# Fitting a minibinder to an Mth938-like protein

How does a small helical protein hold on to a surface that is part greasy, part charged and built largely from loops? That is the problem posed by our site on a bacterial Mth938-like domain-containing protein. Tryptophan rings lie among acidic and basic side chains, and a binder has to cover the nonpolar surface while compensating any polar groups that it takes away from water.

Here is the target: MERSPRIESVSWGRMEVEGLPAGKDFKLYPGGGREWDWNETGTRHDPGIQPADVQELLDRGATTVVLSKGMEGRLRVDPATLELLRQRDVTVHEAETTEAVRIYNELANNEPADAEPANAAPANSGSGGPRAAKPERVGGLFHSTC

And here is our starting minibinder, 78 residues long: MLLSDMSPENLEGLKQYLKEEFGMTDEEVNAFIRYYDRKIREALEAGDYEYYYLKFDNQDPDDIIREFLRELRRRRGQ

Here is the predicted structure of the unmutated complex.
Amino acid sequence: MERSPRIESVSWGRMEVEGLPAGKDFKLYPGGGREWDWNETGTRHDPGIQPADVQELLDRGATTVVLSKGMEGRLRVDPATLELLRQRDVTVHEAETTEAVRIYNELANNEPADAEPANAAPANSGSGGPRAAKPERVGGLFHSTC
Amino acid sequence: MLLSDMSPENLEGLKQYLKEEFGMTDEEVNAFIRYYDRKIREALEAGDYEYYYLKFDNQDPDDIIREFLRELRRRRGQ
Repeated sequence: MERSPRIESVSWGRMEVEGLPAGKDFKLYPGGGREWDWNETGTRHDPGIQPADVQELLDRGATTVVLSKGMEGRLRVDPATLELLRQRDVTVHEAETTEAVRIYNELANNEPADAEPANAAPANSGSGGPRAAKPERVGGLFHSTC
Repeated sequence: MLLSDMSPENLEGLKQYLKEEFGMTDEEVNAFIRYYDRKIREALEAGDYEYYYLKFDNQDPDDIIREFLRELRRRRGQ
């Protein structure tokens, strides 16, 4: 079971991510991450993050995604992207980049232990009591400039 | 948005980024900020603000920076 990398620091135009070279923009997901190049899908500030930008996160098993909107909050999220995530029952957090990093790291730190997330104990899922949360597998898109 | 209207912390971060990543001098940094803000003001004055803003300011900022430097250094013969 692969865990999502932690973000070690963020400043304008620079992110340091566990196990990756420093860079400006990242896709992060269970098991790793890479530099995010907007030209791969043609992403622009408006209409913003596209379904194609999040597909890799979903393919890698993310059940929660964090979408950073840039250091000044100017990056939009295309409504089609939100609809795709809703259809896939994926929890979405949107925030400007500094807050997005904080949210992402909190979620990544609460992932199940690296070895095995499940135990043999019966789960009380689907009952009228508190719902058992599915394991958080966090991905994110990060944009550390405007 | 005008770069000159960024928070002080973000504006200082931008200036440092331009120097470190693109090798800009202080003069070039200041010139870039003026260039960027002029482009936004020109879009507003053109009367089709959403079109001009969405074309220019909608790009990856690094592409705008590279084009500015290419043009600036071409004019200087460098």

All the structures and binding outcomes we discuss come from a predictive model, with nothing measured at the bench.

In the starting model, the binder's opening loop and helix 1 gather around the target's W12 and E72, while helix 3 meets the target's R74 and its loop from R44 to D46. Every mutation is made in the binder, and we compare each mutant with the working design, meaning the best one so far.

## 1. Y17I

We begin on helix 1, where Y17 lies against the target's W12 and G13, and replace it with isoleucine. Computed binding drops sharply. The model can no longer place the binder with confidence, so we have no new contacts to inspect. A short, branched side chain probably cannot cover the surface that the tyrosine ring does. We keep Y17.

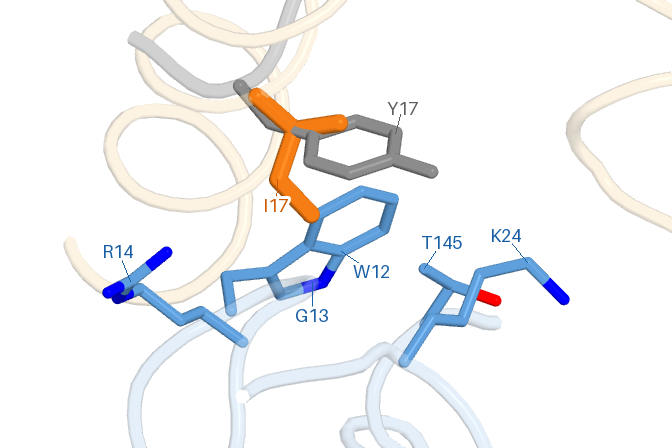
Y17I, laid onto the earlier design's pose, with the old side chain gray, the new one orange, and target W12, G13, R14, K24 and T145 blue. The close-ups each come from a single predicted structure, whose polar contacts are dashed; some don't hold up in repeat predictions, and the text doesn't count them.

## 2. L14F

One helical turn away, L14 also touches target W12. Suppose it becomes phenylalanine. The mutation is predicted to weaken binding, and the binder's position becomes uncertain. Aromatic rings often pair well with tryptophan, but this space may not accommodate a broad, rigid one. Leucine stays.

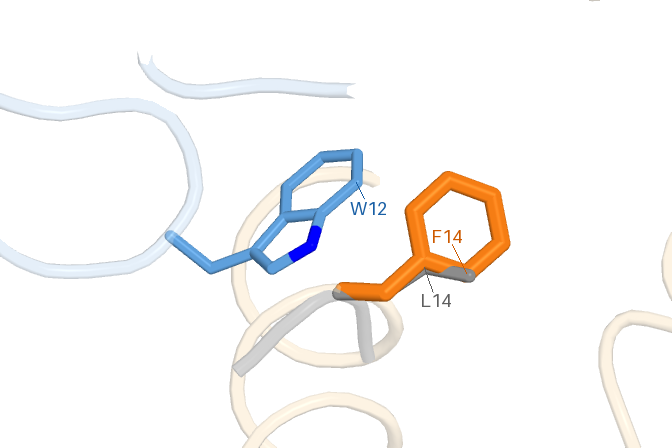
L14F beside target W12.

## 3. N10Y

Now we put tyrosine in place of N10, a helix 1 residue that contacts target W12 and E72 and hydrogen-bonds to E72 and the backbone of target M71. Computed binding is about the same.

The tyrosine gives up those hydrogen bonds and rests against target W12, E72 and C146. Elsewhere, binder M1 and M6 lose contacts while D60, P61 and D63 gain some. The gains may simply balance the losses, and we do not adopt the mutation.

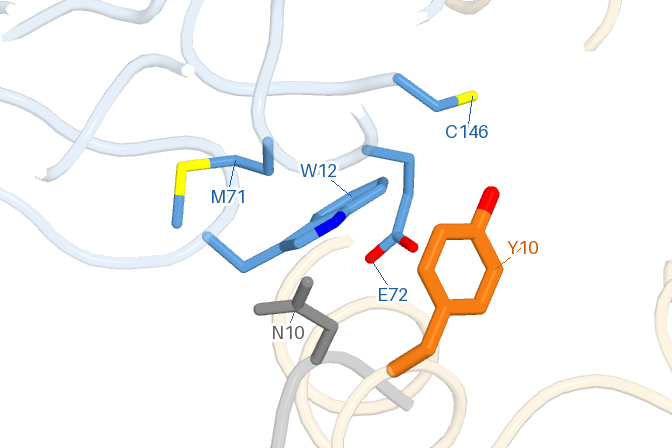
N10Y among target W12, M71, E72 and C146.

## 4. D63Y

D63, on helix 4, has no steady contact with the target. Changing it to tyrosine is predicted to strengthen binding, and D63Y enters the working design.

The tyrosine finds no lasting partner either, although nearby binder P61 now touches target C146. Removing a charge from this acidic stretch might help the start of the helix settle, but the contacts do not establish a cause.

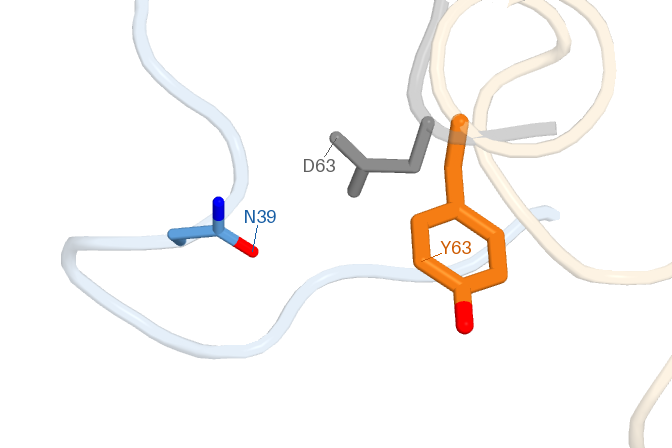
D63Y, shown with target N39.

## 5. N10L

We return to N10, with its hydrogen bonds to target E72 and the M71 backbone, and try leucine. This is predicted to be severely damaging, and no reliable bound arrangement emerges.

Lost hydrogen bonds cannot be the whole explanation, because tyrosine lost them too. Perhaps the large ring makes up for them through extra packing, whereas leucine offers too little in exchange. N10 remains.

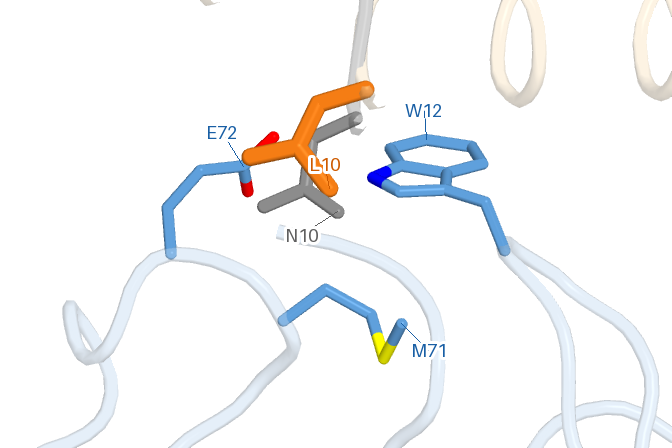
N10L with target W12, M71 and E72.

## 6. R34D

On helix 2, R34 makes no persistent contact with the target, and aspartate reverses its charge. The swap is predicted to be tolerated, with essentially no change in binding. D34 is just as unengaged, so the position is probably too remote for its charge to matter much. We continue with arginine.

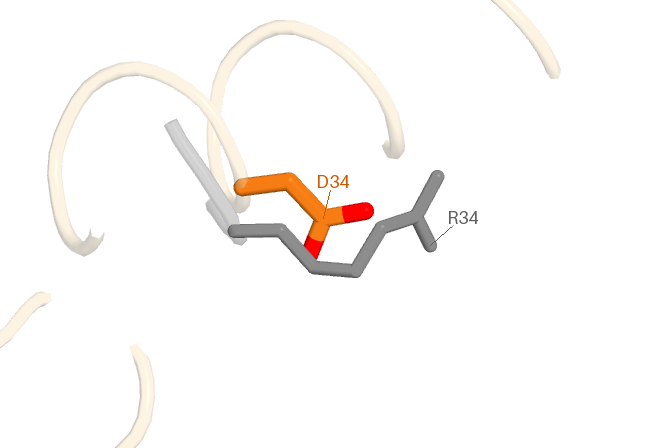
R34D, with no target residue near enough to draw.

## 7. L14M

Back at L14, against target W12, the replacement this time is methionine. Computed binding goes up, and we carry L14M forward.

The new side chain has the same partner, so the difference is presumably one of fit. Methionine is unbranched and flexible, which may let it follow the tryptophan's surface more closely than leucine or phenylalanine can.

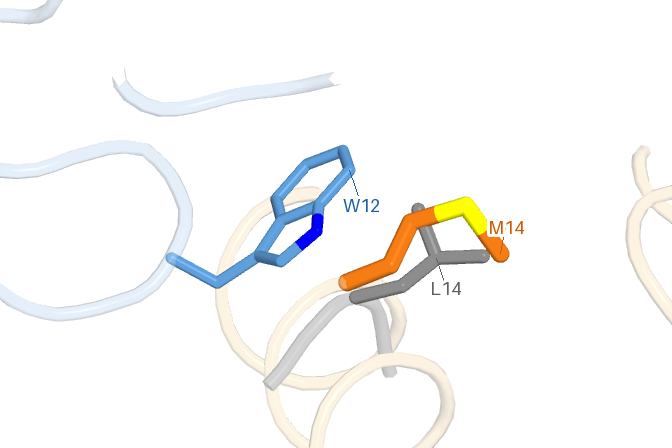
L14M next to target W12.

## 8. M6Y

In the binder's opening loop, M6 leans on target W12 and E72. With tyrosine here, the modelled interface is about as good as before.

The ring keeps both partners, although binder S7 loses a backbone hydrogen bond to target E72 and binder N58 parts from target R44. This loop seems able to accept either bulky side chain. The working design keeps methionine.

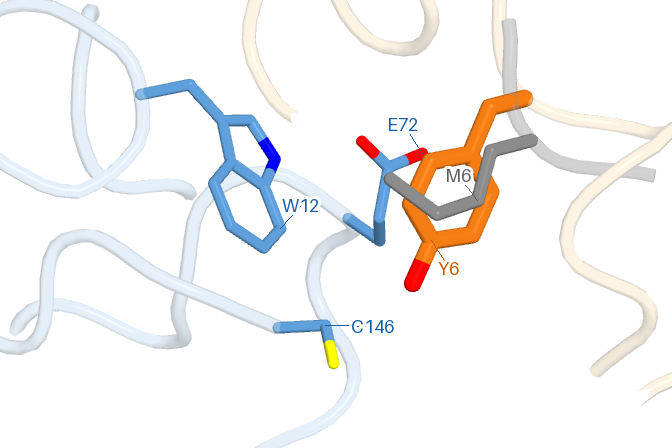
M6Y with target W12, E72 and C146.

## 9. D57E

D57, on helix 3, holds target R74 through a salt bridge and a hydrogen bond from its own backbone. Glutamate keeps the charge and adds a methylene group. The modelled interface deteriorates.

The salt bridge survives, but the backbone hydrogen bond goes, as do the contacts of binder D60 with target W38 and binder P61 with target C146. The longer side chain probably pairs with the arginine at a spacing that suits its neighbours less well. We stay with aspartate.

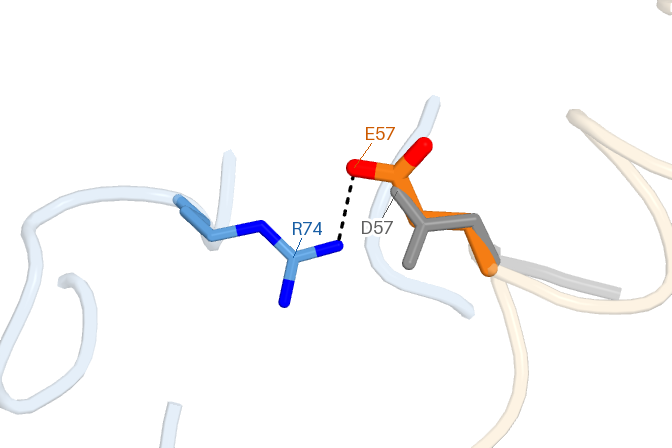
D57E and target R74.

## 10. D57I

What if the same aspartate, the partner of target R74, becomes an uncharged isoleucine? Computed binding goes down.

Both links to R74 disappear. The backbone of I57 bonds instead to target H45, while the backbone of binder N58 loses its hydrogen bonds to that histidine. Together with the glutamate mutant, this suggests that both charge and length matter, and D57 is retained.

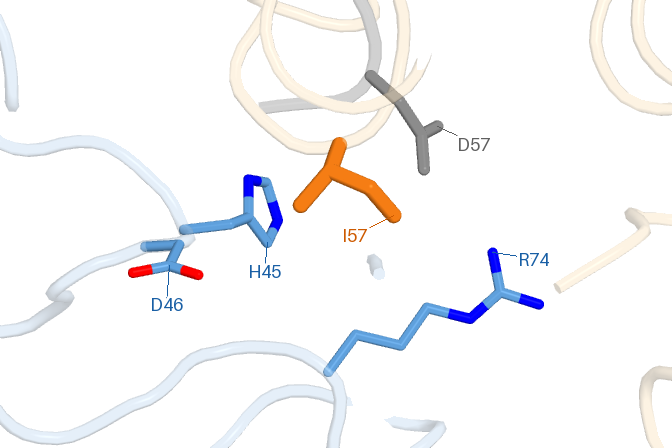
D57I with target H45, D46 and R74.

## 11. G13F

The binder's own G13, on helix 1, only grazes target W12. Phenylalanine adds a whole side chain there, and predicted binding hardly moves.

The ring does settle against W12, but binder N10 loses its hydrogen bond to the target's M71 backbone, and binder S7 loses its bond to target E72. New packing may be offset by lost polar contacts. We leave the glycine in place.

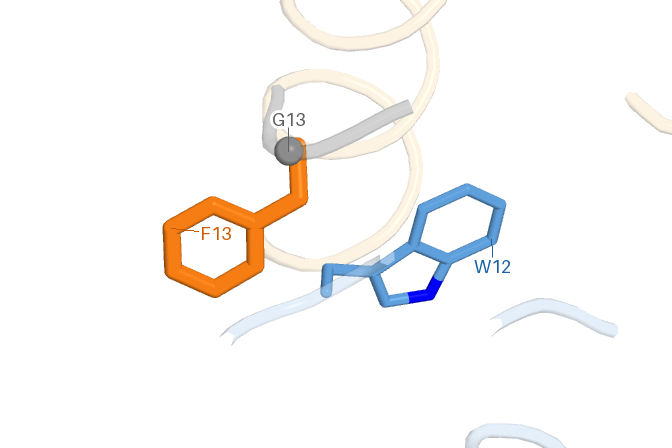
G13F beside target W12.

## 12. I64P

Next, proline replaces I64, a helix 4 residue with no regular partner on the target. The mutation is predicted to be damaging, and we set it aside.

Proline makes no steady contact either, yet the interface rearranges. Binder S7 and N10 gain contacts, while binder Y17 leaves target T145 and binder N58 stops packing against target R44 and D46. Proline lacks a backbone amide hydrogen and restricts the chain's shape, so it may disturb the helix or the packing that supports the binding face.

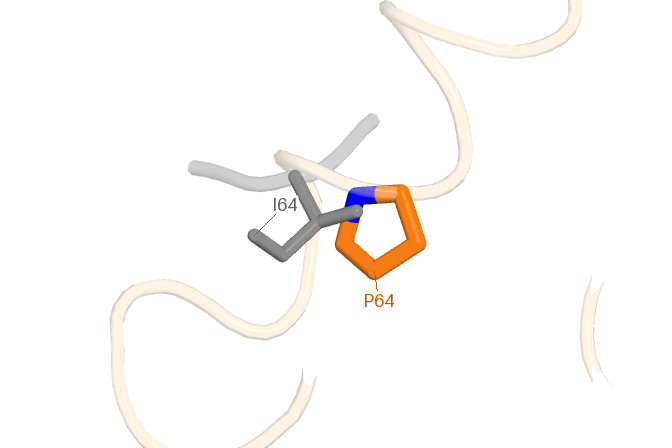
I64P, with no target residue within drawing range.

## 13. Y17L

In the working design, Y17 spans target W12, G13 and T145. Substituting leucine is predicted to weaken binding.

Of those partners, leucine keeps only W12, and the binder shifts. Its M1 and M6 reach target C146, but its D57 loses both links to target R74. As with isoleucine, the likely shortcoming is that a smaller aliphatic group covers less of this patch. Tyrosine stays.

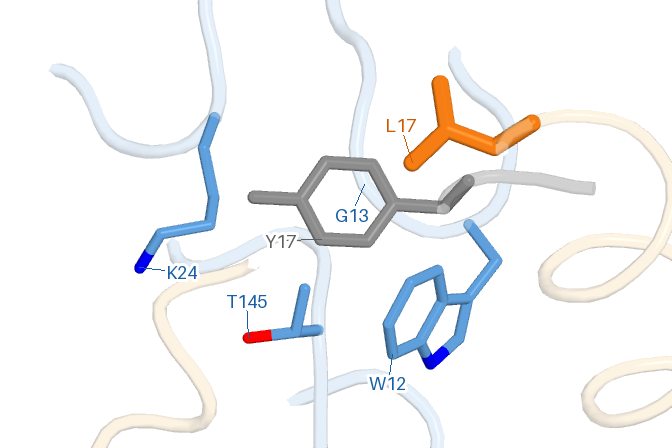
Y17L with target W12, G13, K24 and T145.

## 14. P61I

At the start of helix 4, P61 touches target C146. Here it becomes isoleucine. The modelled interface improves greatly, and P61I joins the working design.

I61 touches the same cysteine, and elsewhere binder S7 and N58 actually lose contacts, with target E72 and R44 respectively. The contacts alone therefore do not explain the gain. Isoleucine may fit more snugly against the cysteine, or removing proline may let the backbone relax.

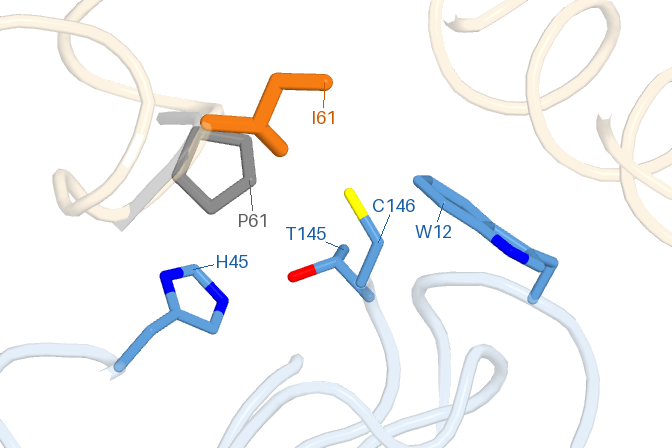
P61I among target W12, H45, T145 and C146.

## 15. M14Y

Position 14 now holds methionine against target W12, and we exchange it for tyrosine. Computed binding falls steeply, leaving no dependable model of the complex.

Both aromatic residues tried here have now fared poorly. That supports the inference that this spot needs a pliable aliphatic chain and has little room for a ring. We keep M14.

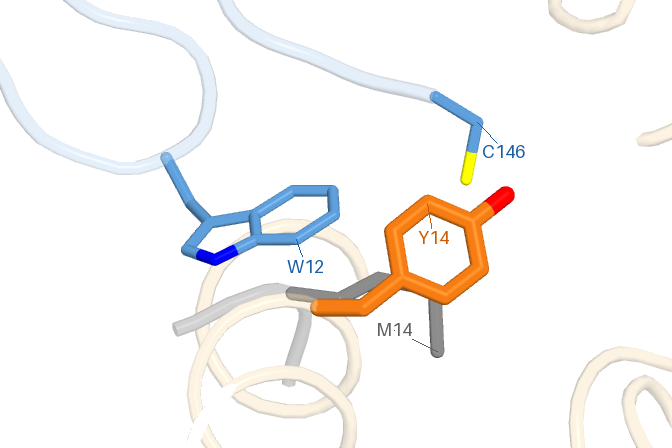
M14Y with target W12 and C146.

## 16. I61Y

We also try tyrosine in place of I61, the binder's contact with target C146. Binding is predicted to weaken, so isoleucine remains.

The tyrosine keeps C146, reaches target H45 and R74, and hydrogen-bonds to the arginine. Binder M6 picks up C146 as well. Notice that more contacts need not mean a better predicted interface. They do not account for this result, though the ring might crowd a region that helix 3 already engages.

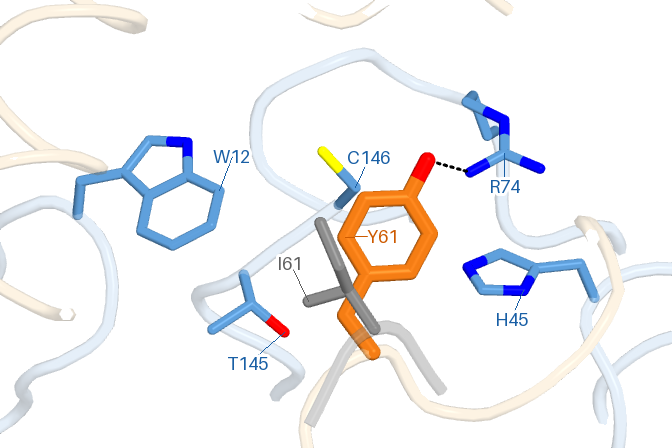
I61Y among target W12, H45, R74, T145 and C146.

## 17. Y17L

With I61 now in the binder, leucine is tried again at Y17, which still covers target W12, G13 and T145. Computed binding goes down here too.

This time leucine holds W12 and G13, missing only T145. Binder I61 takes up that threonine, binder E21 forms a salt bridge with target R14, and binder N58 regains target R44. These additions apparently cannot replace the tyrosine's broad ring, and Y17 is kept.

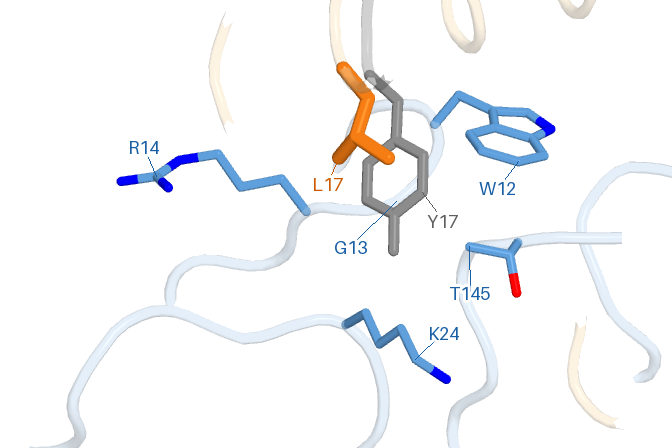
Y17L with target W12, G13, R14, K24 and T145.

## 18. Y53N

Y53, on helix 3, began with a hydrogen bond to target R74, but in the working design it lies against target D46 and hydrogen-bonds there. Shortening it to asparagine is predicted to be tolerated, with no clear gain or loss.

N53 scarcely reaches D46, while binder Y17 gains a contact with target K24. Either the interaction with D46 contributes little or the new contact makes up for it. We retain Y53.

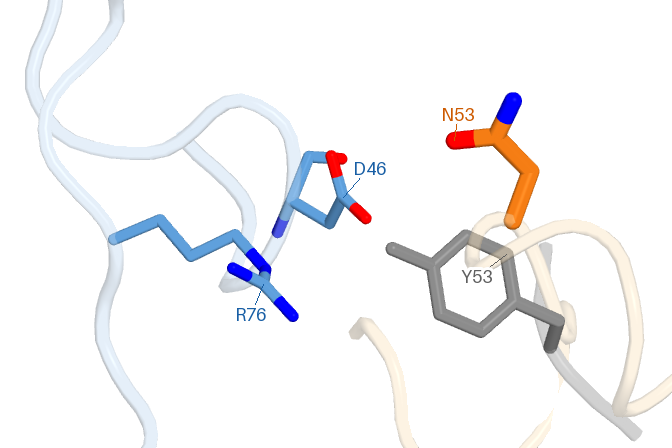
Y53N with target D46 and R76.

## The resulting design

The best design overall carries D63Y, L14M and P61I. It is predicted to bind far better than the starting design, and its interface is modelled with confidence.

Here is its sequence: MLLSDMSPENLEGMKQYLKEEFGMTDEEVNAFIRYYDRKIREALEAGDYEYYYLKFDNQDIDYIIREFLRELRRRRGQ

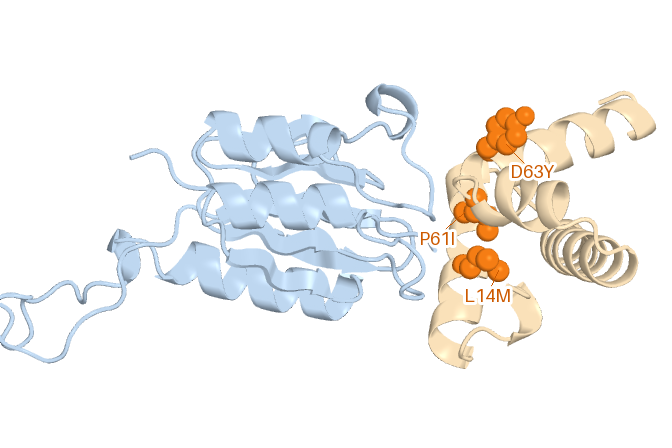
The whole final complex, with the target pale blue, the binder pale orange, and the side chains changed by L14M, P61I and D63Y as orange spheres.

## What this target wants from a binder

Around target W12, the predictions favor side chains of particular shapes. Binder position 14 does best with flexible methionine, and position 17 with a tyrosine that extends across target G13 and T145. At position 10, asparagine supplies hydrogen bonds to target E72 and the M71 backbone, although tyrosine is an acceptable alternative.

On the polar side, they favor a short acidic residue, D57, paired with target R74. Beside it, binder N58 hydrogen-bonds to target H45 and D46, and binder D60 pairs with target K24, though neither was tested by mutation. Isoleucine at 61, against target C146, gives the largest predicted gain, and tyrosine at 63 seems to help indirectly. The substitutions tried at binder positions 6, 13, 34 and 53 make little difference.

The predictions argue against aromatic rings at 14, leucine or isoleucine at 17, leucine at 10, a longer or nonpolar side chain at 57, proline at 61 or 64, and enlarging I61 to tyrosine. Across this site, they favor matching each side chain's shape and length to its spot over simply adding contacts.